# Edits to a minibinder against a DUF2691 family protein

The target was a DUF2691 family protein from Eubacteriales.

Target sequence: MRGIVLDKGQEYYTNLRKVFKAFNNIHLEYNWLITDCCAYPENEDIEELLSREYCFISGEELNSIIKKEDFQLIWGVLSGFNKKITLEEIMKYNLPYAEDNKNIWENPVCIQHPLSEIEIISCDSDKTVLISKDENLLGSFKSNFPLSEDLEFYNRKLKNRL

Starting minibinder: SRLRFVWRVQQRVDQAIRSVFQEKGAKVQDAKKDFKQFARDFQKDIRKAQNEEEVAKLLEKVKKEAEKRAKKFLKRQRAQ

Modelled complex:
Amino acid sequence: MRGIVLDKGQEYYTNLRKVFKAFNNIHLEYNWLITDCCAYPENEDIEELLSREYCFISGEELNSIIKKEDFQLIWGVLSGFNKKITLEEIMKYNLPYAEDNKNIWENPVCIQHPLSEIEIISCDSDKTVLISKDENLLGSFKSNFPLSEDLEFYNRKLKNRL
Amino acid sequence: SRLRFVWRVQQRVDQAIRSVFQEKGAKVQDAKKDFKQFARDFQKDIRKAQNEEEVAKLLEKVKKEAEKRAKKFLKRQRAQ
């Protein structure tokens, strides 16, 4: 699997409407677990949903939320699962997290949840990280955000500066 | 734009609360529920702020309240 980090070339980095625009509707093919989320949308139903320890919604429900309000995540992890995978199976593993997770910035690049195929990480509203096995998705993301970088290379640069 | 201004202030308030919790020795991950509720209480003030002077006043208010909340959290944590 490979990762890509978006932290330059844009005005905003973690608003989900922008991030999922690069998915070209691929996100509709998955169910989404949202964890460690810190966001303050104006819509009260969205705010309540995202304030939970976790929520598990369809790609269609996620798309509806994104259309209803443009808002940023300060922190959060969105983990995409094949629609055949149940919440019961998902909850047998530790919930992904973003805040204070140094492993995001270490190689080898990996998705936190063993059953997840796509992981989107919002870091301090300054960065979005995408990790996936799907090269088409990674290519679409890079095409939409040309200044985004390979996460493994980004992580090597961080290590060299220490 | 106005949207970018609001989002930047949200980030700054969040960082200010986190910084005060960390300074007082309260780990944000342990206090996550209190942290989110506290940050939520300022969202109306954030959306009303129109310039950096108003943001500075807001951040001072946030820091003072964060000190109180962090001390309360730590006292509760020790009682468990």

All structures and binding changes described here were computational predictions, not measurements.

## 1. W7M

Against the starting design, W7M likely lost on predicted binding, and by a wide margin. In the binder's first helix, W7 had rested against target Y12, N15, D70, F71 and Q72, with a backbone hydrogen bond to Q72. The methionine mutant could not be placed reliably on the target, so its contacts were unknown. A flexible chain was presumably a poor substitute for a broad, rigid ring. W7 was kept.

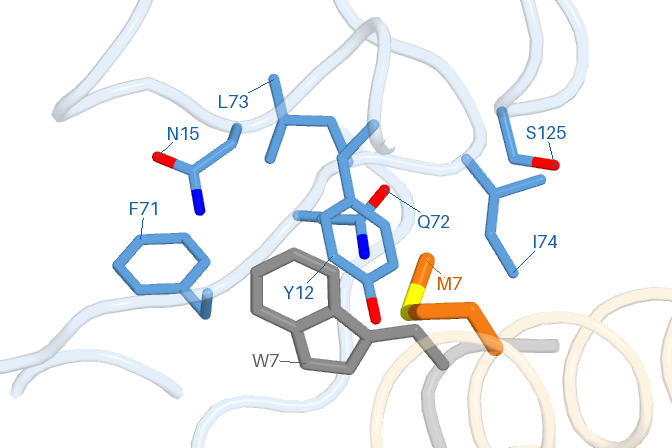
W7M near target Y12, N15, F71 and Q72, with the old side chain in gray, the new one in orange and target residues in blue. Throughout, dashed lines are the polar contacts of just the one model drawn; some don't hold up in repeat predictions, and the text doesn't count them.

## 2. W7F

Note on W7F: predicted binding stayed put. Phenylalanine still lay against target Y12, F71 and Q72 and kept the backbone hydrogen bond to Q72, but no longer reached N15 or D70. Elsewhere, binder R18 gained packing against target E99. Set beside the methionine result, this suggested that an aromatic ring mattered more than the full reach of tryptophan. The edit was not carried forward.

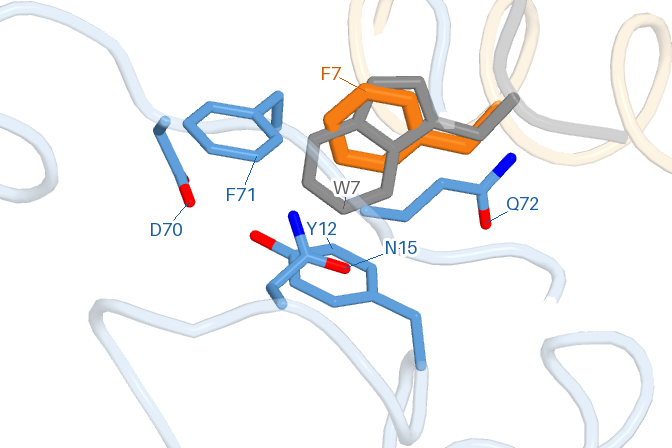
W7F among target Y12, N15, D70, F71 and Q72.

## 3. R4L

The R4L mutant seemed, by prediction, to bind more strongly than the best design so far. Leucine, in the first helix, met target E11 and Y12 as arginine had, and retained the backbone hydrogen bond to Y12. Binder R18 also settled against target E99. With the partners of position 4 unchanged, the gain may have come from covering the tyrosine with a compact hydrophobic group, which costs less to remove from water than a charged one. R4L was carried forward.

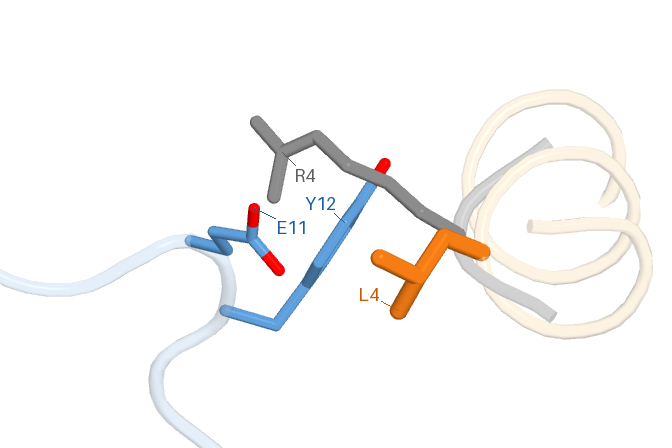
R4L beside target E11 and Y12.

## 4. R47N

Against the best design so far, R47N likely lost on computed binding. R47, in the binder's second helix, had formed a salt bridge with target E42 and a hydrogen bond to the backbone of target Y40. The shorter, neutral asparagine still touched E42 but made neither bond, and binder L4 lost its backbone hydrogen bond to target Y12. New contacts from binder Q10 to target Y40, and from binder Q43 to the backbone of target P41, apparently did not make up for the missing charge pair. R47 stayed.

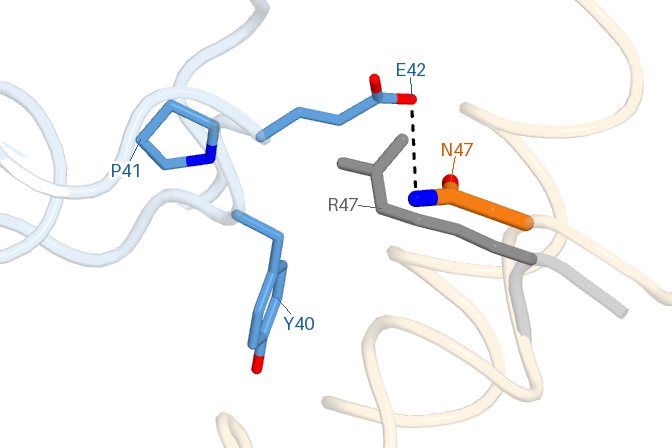
R47N next to target Y40, P41 and E42.

## 5. L4E

Note on L4E: modelled binding went down. Glutamate preserved the packing and backbone hydrogen bond with target Y12 but gave up leucine's contact with target E11, plausibly because the acidic side chains repelled each other. Leucine had now ranked above both a positive and a negative residue, pointing to a hydrophobic preference here. Binder L4 was retained.

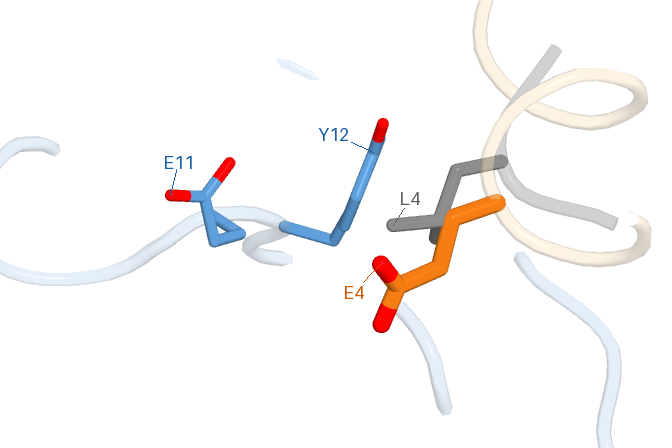
L4E with target E11 and Y12.

## 6. K32I

The K32I mutant appeared in the prediction to bind far less strongly than the best design so far. K32, in the binder's second helix, had made a salt bridge with target D36. With isoleucine, no dependable bound arrangement emerged, so new contacts could not be read. A purely hydrophobic side chain may have been unwelcome beside this acidic patch, though the result did not establish that the salt bridge itself was essential. The edit was dropped.

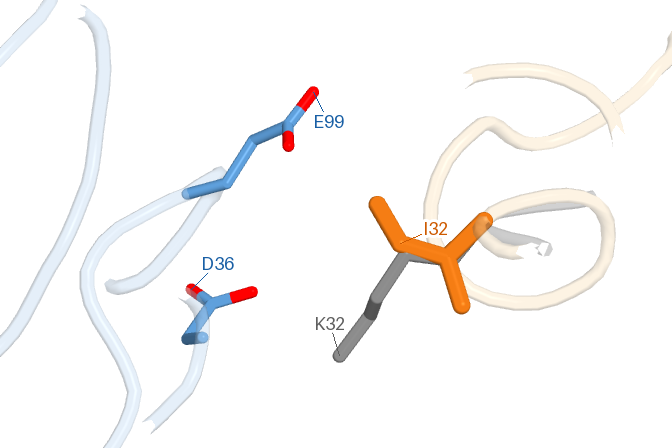
K32I laid onto the earlier design's pose, near target D36 and E99.

## 7. V28R

V28R likely tied with the best design so far on predicted binding. Valine, in the second helix, had only grazed target E99, whereas arginine lay against it and formed a salt bridge. Meanwhile, binder R18 lost its packing with that glutamate, and binder L4 lost its backbone hydrogen bond to target Y12. The arginines may have competed for one partner, leaving no net benefit. Binder V28 remained.

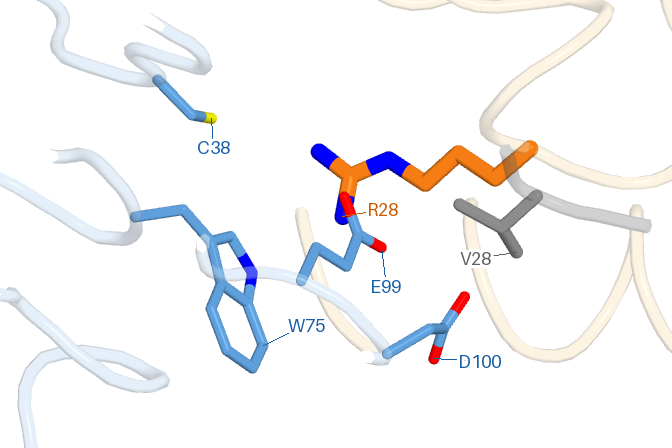
V28R with target C38, W75, E99 and D100.

## 8. D14Y

Note on D14Y: predicted binding went up sharply. Aspartate, in the first helix, had touched target I74 while holding its negative charge close to target D124. Tyrosine removed that pairing of like charges, nestled against target C38, I74, W75 and E99, and hydrogen bonded to E99. Its ring suited the nonpolar surface and its hydroxyl the acidic edge. Both relief of repulsion and added packing probably helped, although this mutant could not separate them.

Nearby, binder Q11 traded hydrogen bonds to target S125 and the D124 backbone for packing against S125 and a bond to the D124 side chain. Binder V28 gained contact with target E99, while binder L4 lost its backbone hydrogen bond to target Y12. D14Y was carried forward alongside R4L.

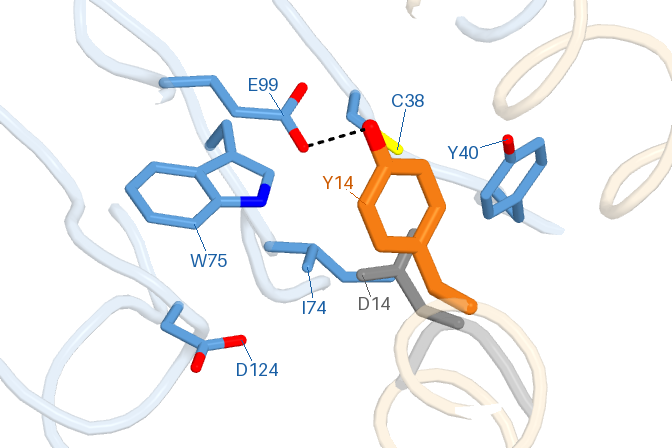
D14Y among target C38, I74, W75, E99 and D124.

## 9. Q29S

The Q29S mutant seemed, as modelled, to bind about as strongly as the best design so far. In the starting design, this second-helix glutamine had hydrogen bonded to the backbone of target E99, but by now it merely brushed target D100. Serine made no lasting contact with the target, so there was apparently little to lose. The edit was not adopted.

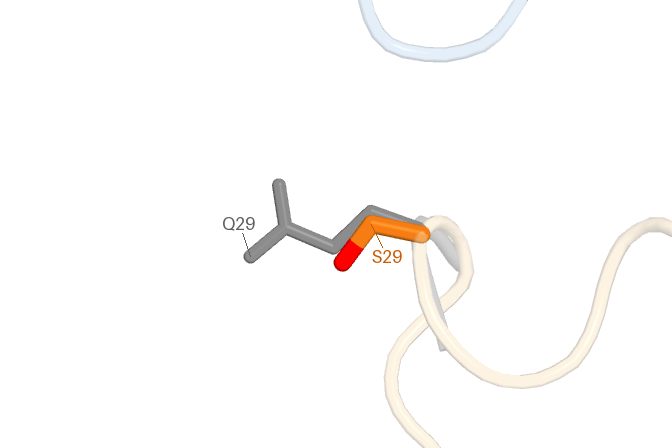
Q29S, with no target residue close enough to be drawn.

## 10. R47K

Against the best design so far, R47K was a likely tie on computed binding. Lysine maintained the packing and salt bridge with target E42 while giving up the hydrogen bond to the backbone of target Y40. Asparagine had lost both bonds and fared worse, so the positive charge looked like the more important feature. Binder R47 was left in place.

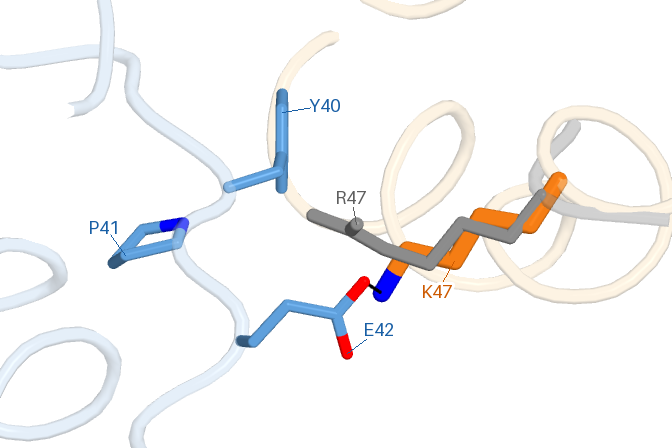
R47K beside target Y40, P41 and E42.

## 11. Q11G

Note on Q11G: expected binding held steady. This first-helix glutamine had hydrogen bonded to target D124 and leaned on S125, while glycine only skimmed target Q72, I74 and S125. Other contacts shifted: binder L3 met target D70, binder W7 gained a backbone hydrogen bond to target Y12, and binder Q15 bonded to the backbone of target D124. Binder R40 lost its packing against target E47. The gains may have offset the losses. Binder Q11 was kept.

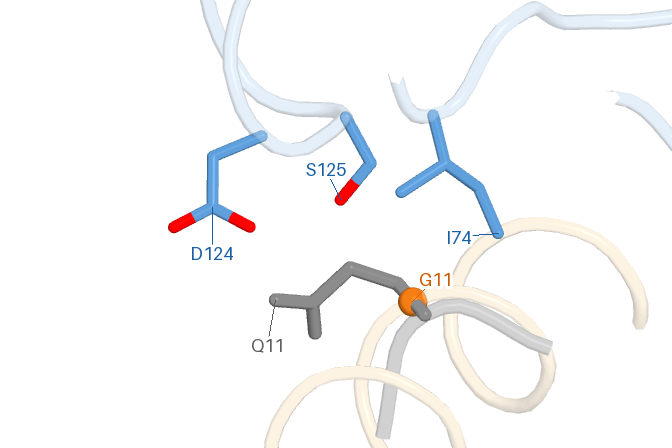
Q11G near target I74, D124 and S125.

## 12. K32T

The K32T mutant was predicted to bind about as strongly as the best design so far. Lysine had lain against target D36 and E99, with a salt bridge to D36 and a hydrogen bond to the E99 backbone. Threonine only hydrogen bonded to E99, and binder K36 lost its bond to the backbone of target C37.

The salt bridge therefore seemed dispensable here. Threonine and isoleucine both branch close to the backbone, so threonine's hydroxyl may have explained their different fates. However, isoleucine had been tried before D14Y, which could also have made the interface more forgiving. Binder K32 stayed.

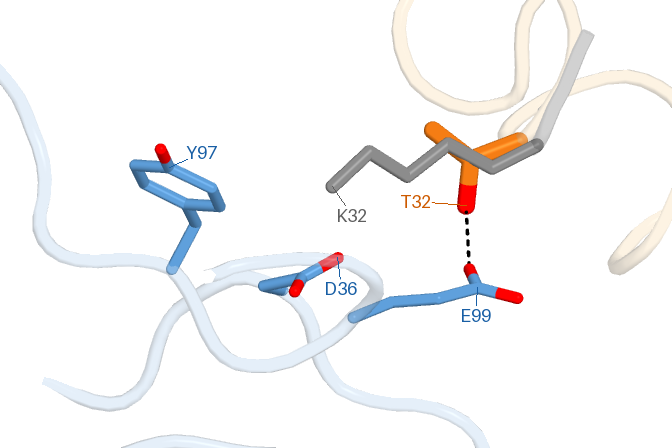
K32T with target D36, Y97 and E99.

## 13. Q43Y

Compared with the best design so far, Q43Y likely lost on modelled binding. Glutamine, in the second helix, had rested on target Y40. Tyrosine did the same and also reached target E47, so the contacts did not explain the decline. Touching more of the target was no guarantee of a better prediction. The edit was set aside.

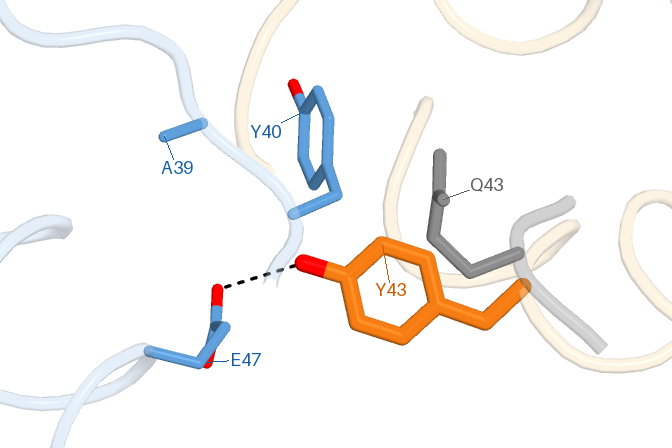
Q43Y near target A39, Y40 and E47.

## 14. W7K

Note on W7K: computed binding fell steeply. Lysine retained packing with target Y12, F71 and Q72 and the backbone hydrogen bond to Q72. It lost tryptophan's packing against target N15 and D70, but added a hydrogen bond to Y12 and a salt bridge with D70.

Elsewhere, binder R8, Y14 and F35 gained contacts with target E11, D124 and W75, respectively. Binder Q10 and Q11 lost hydrogen bonds to target Y40 and D124, and binder Y14 came away from target C38. The new polar bonds apparently could not replace a ring, consistent with methionine faring badly and phenylalanine being tolerated. Binder W7 was retained.

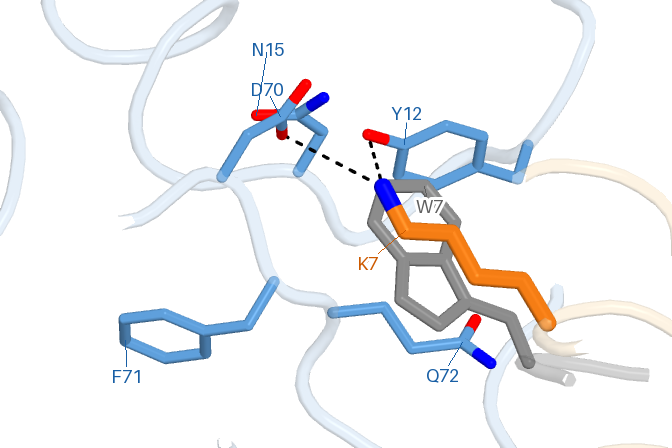
W7K among target Y12, N15, D70, F71 and Q72.

## 15. F35L

The F35L mutant seemed to match the best design so far in predicted binding strength. Phenylalanine, in the second helix, had made only glancing contact with target Y40 and E99, and leucine just brushed Y40. Binder R18 gained a salt bridge with target D100. Unlike the ring at binder position 7, this one appeared to contribute little to the interface. The edit was not carried forward.

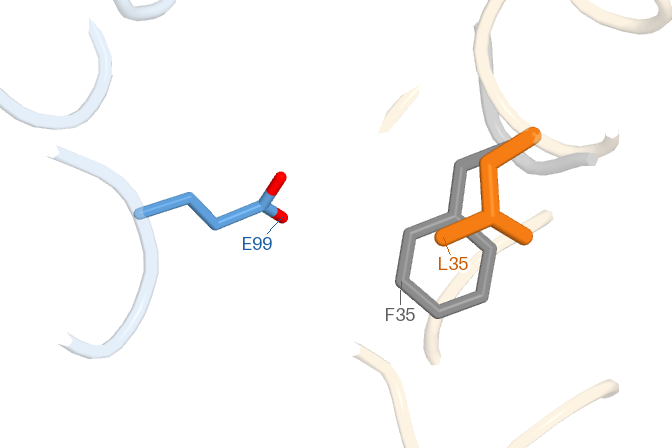
F35L near target E99.

## 16. K36R

Against the best design so far, K36R likely tied on predicted binding. Both residues at this second-helix position formed a salt bridge with target D36, touched C38 and made a backbone hydrogen bond to Y40. Arginine lost the bond to the backbone of target C37 but added packing against D36 and a salt bridge with E99. Binder L4 regained its backbone hydrogen bond to target Y12. Either positive side chain seemed adequate, and binder K36 was kept.

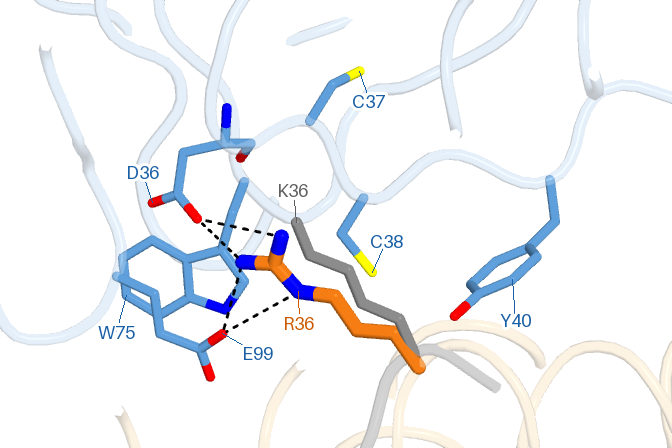
K36R with target D36, C37, C38, Y40 and E99.

## The best design

The best design overall carried R4L and D14Y. Its predicted binding was far better than that of the start, and its interface was modelled with confidence.

Final sequence: SRLLFVWRVQQRVYQAIRSVFQEKGAKVQDAKKDFKQFARDFQKDIRKAQNEEEVAKLLEKVKKEAEKRAKKFLKRQRAQ

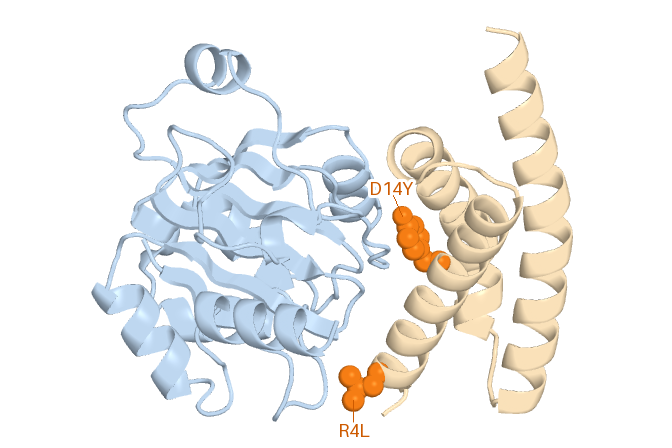
The whole final complex, with the target in pale blue, the binder in pale orange and the side chains changed by R4L and D14Y as orange spheres.

## What the predictions favored

On the binder's first helix, the predictions favored aromatic and hydrophobic side chains. Position 7 called for tryptophan or phenylalanine against target Y12, F71 and Q72. Position 14 did far better with tyrosine, reaching target C38, I74, W75 and E99, and position 4 preferred leucine beside target E11 and Y12.

On the second helix, they favored charged or polar residues facing the target's acids: arginine or lysine at position 47 for target E42, and lysine or threonine at position 32 near target D36 and E99. Lysine and arginine served about equally at position 36. Binder positions 11, 28, 29 and 35 tolerated the single edit tried at each.

The binder residues to avoid were methionine or lysine at 7, aspartate at 14, charged residues at 4, asparagine at 47, tyrosine at 43 and, at least without D14Y, isoleucine at 32. Extra salt bridges did not by themselves raise predicted binding. The gains came where a charged side chain on the first helix gave way to a hydrophobic or aromatic one suited to the neighboring target surface.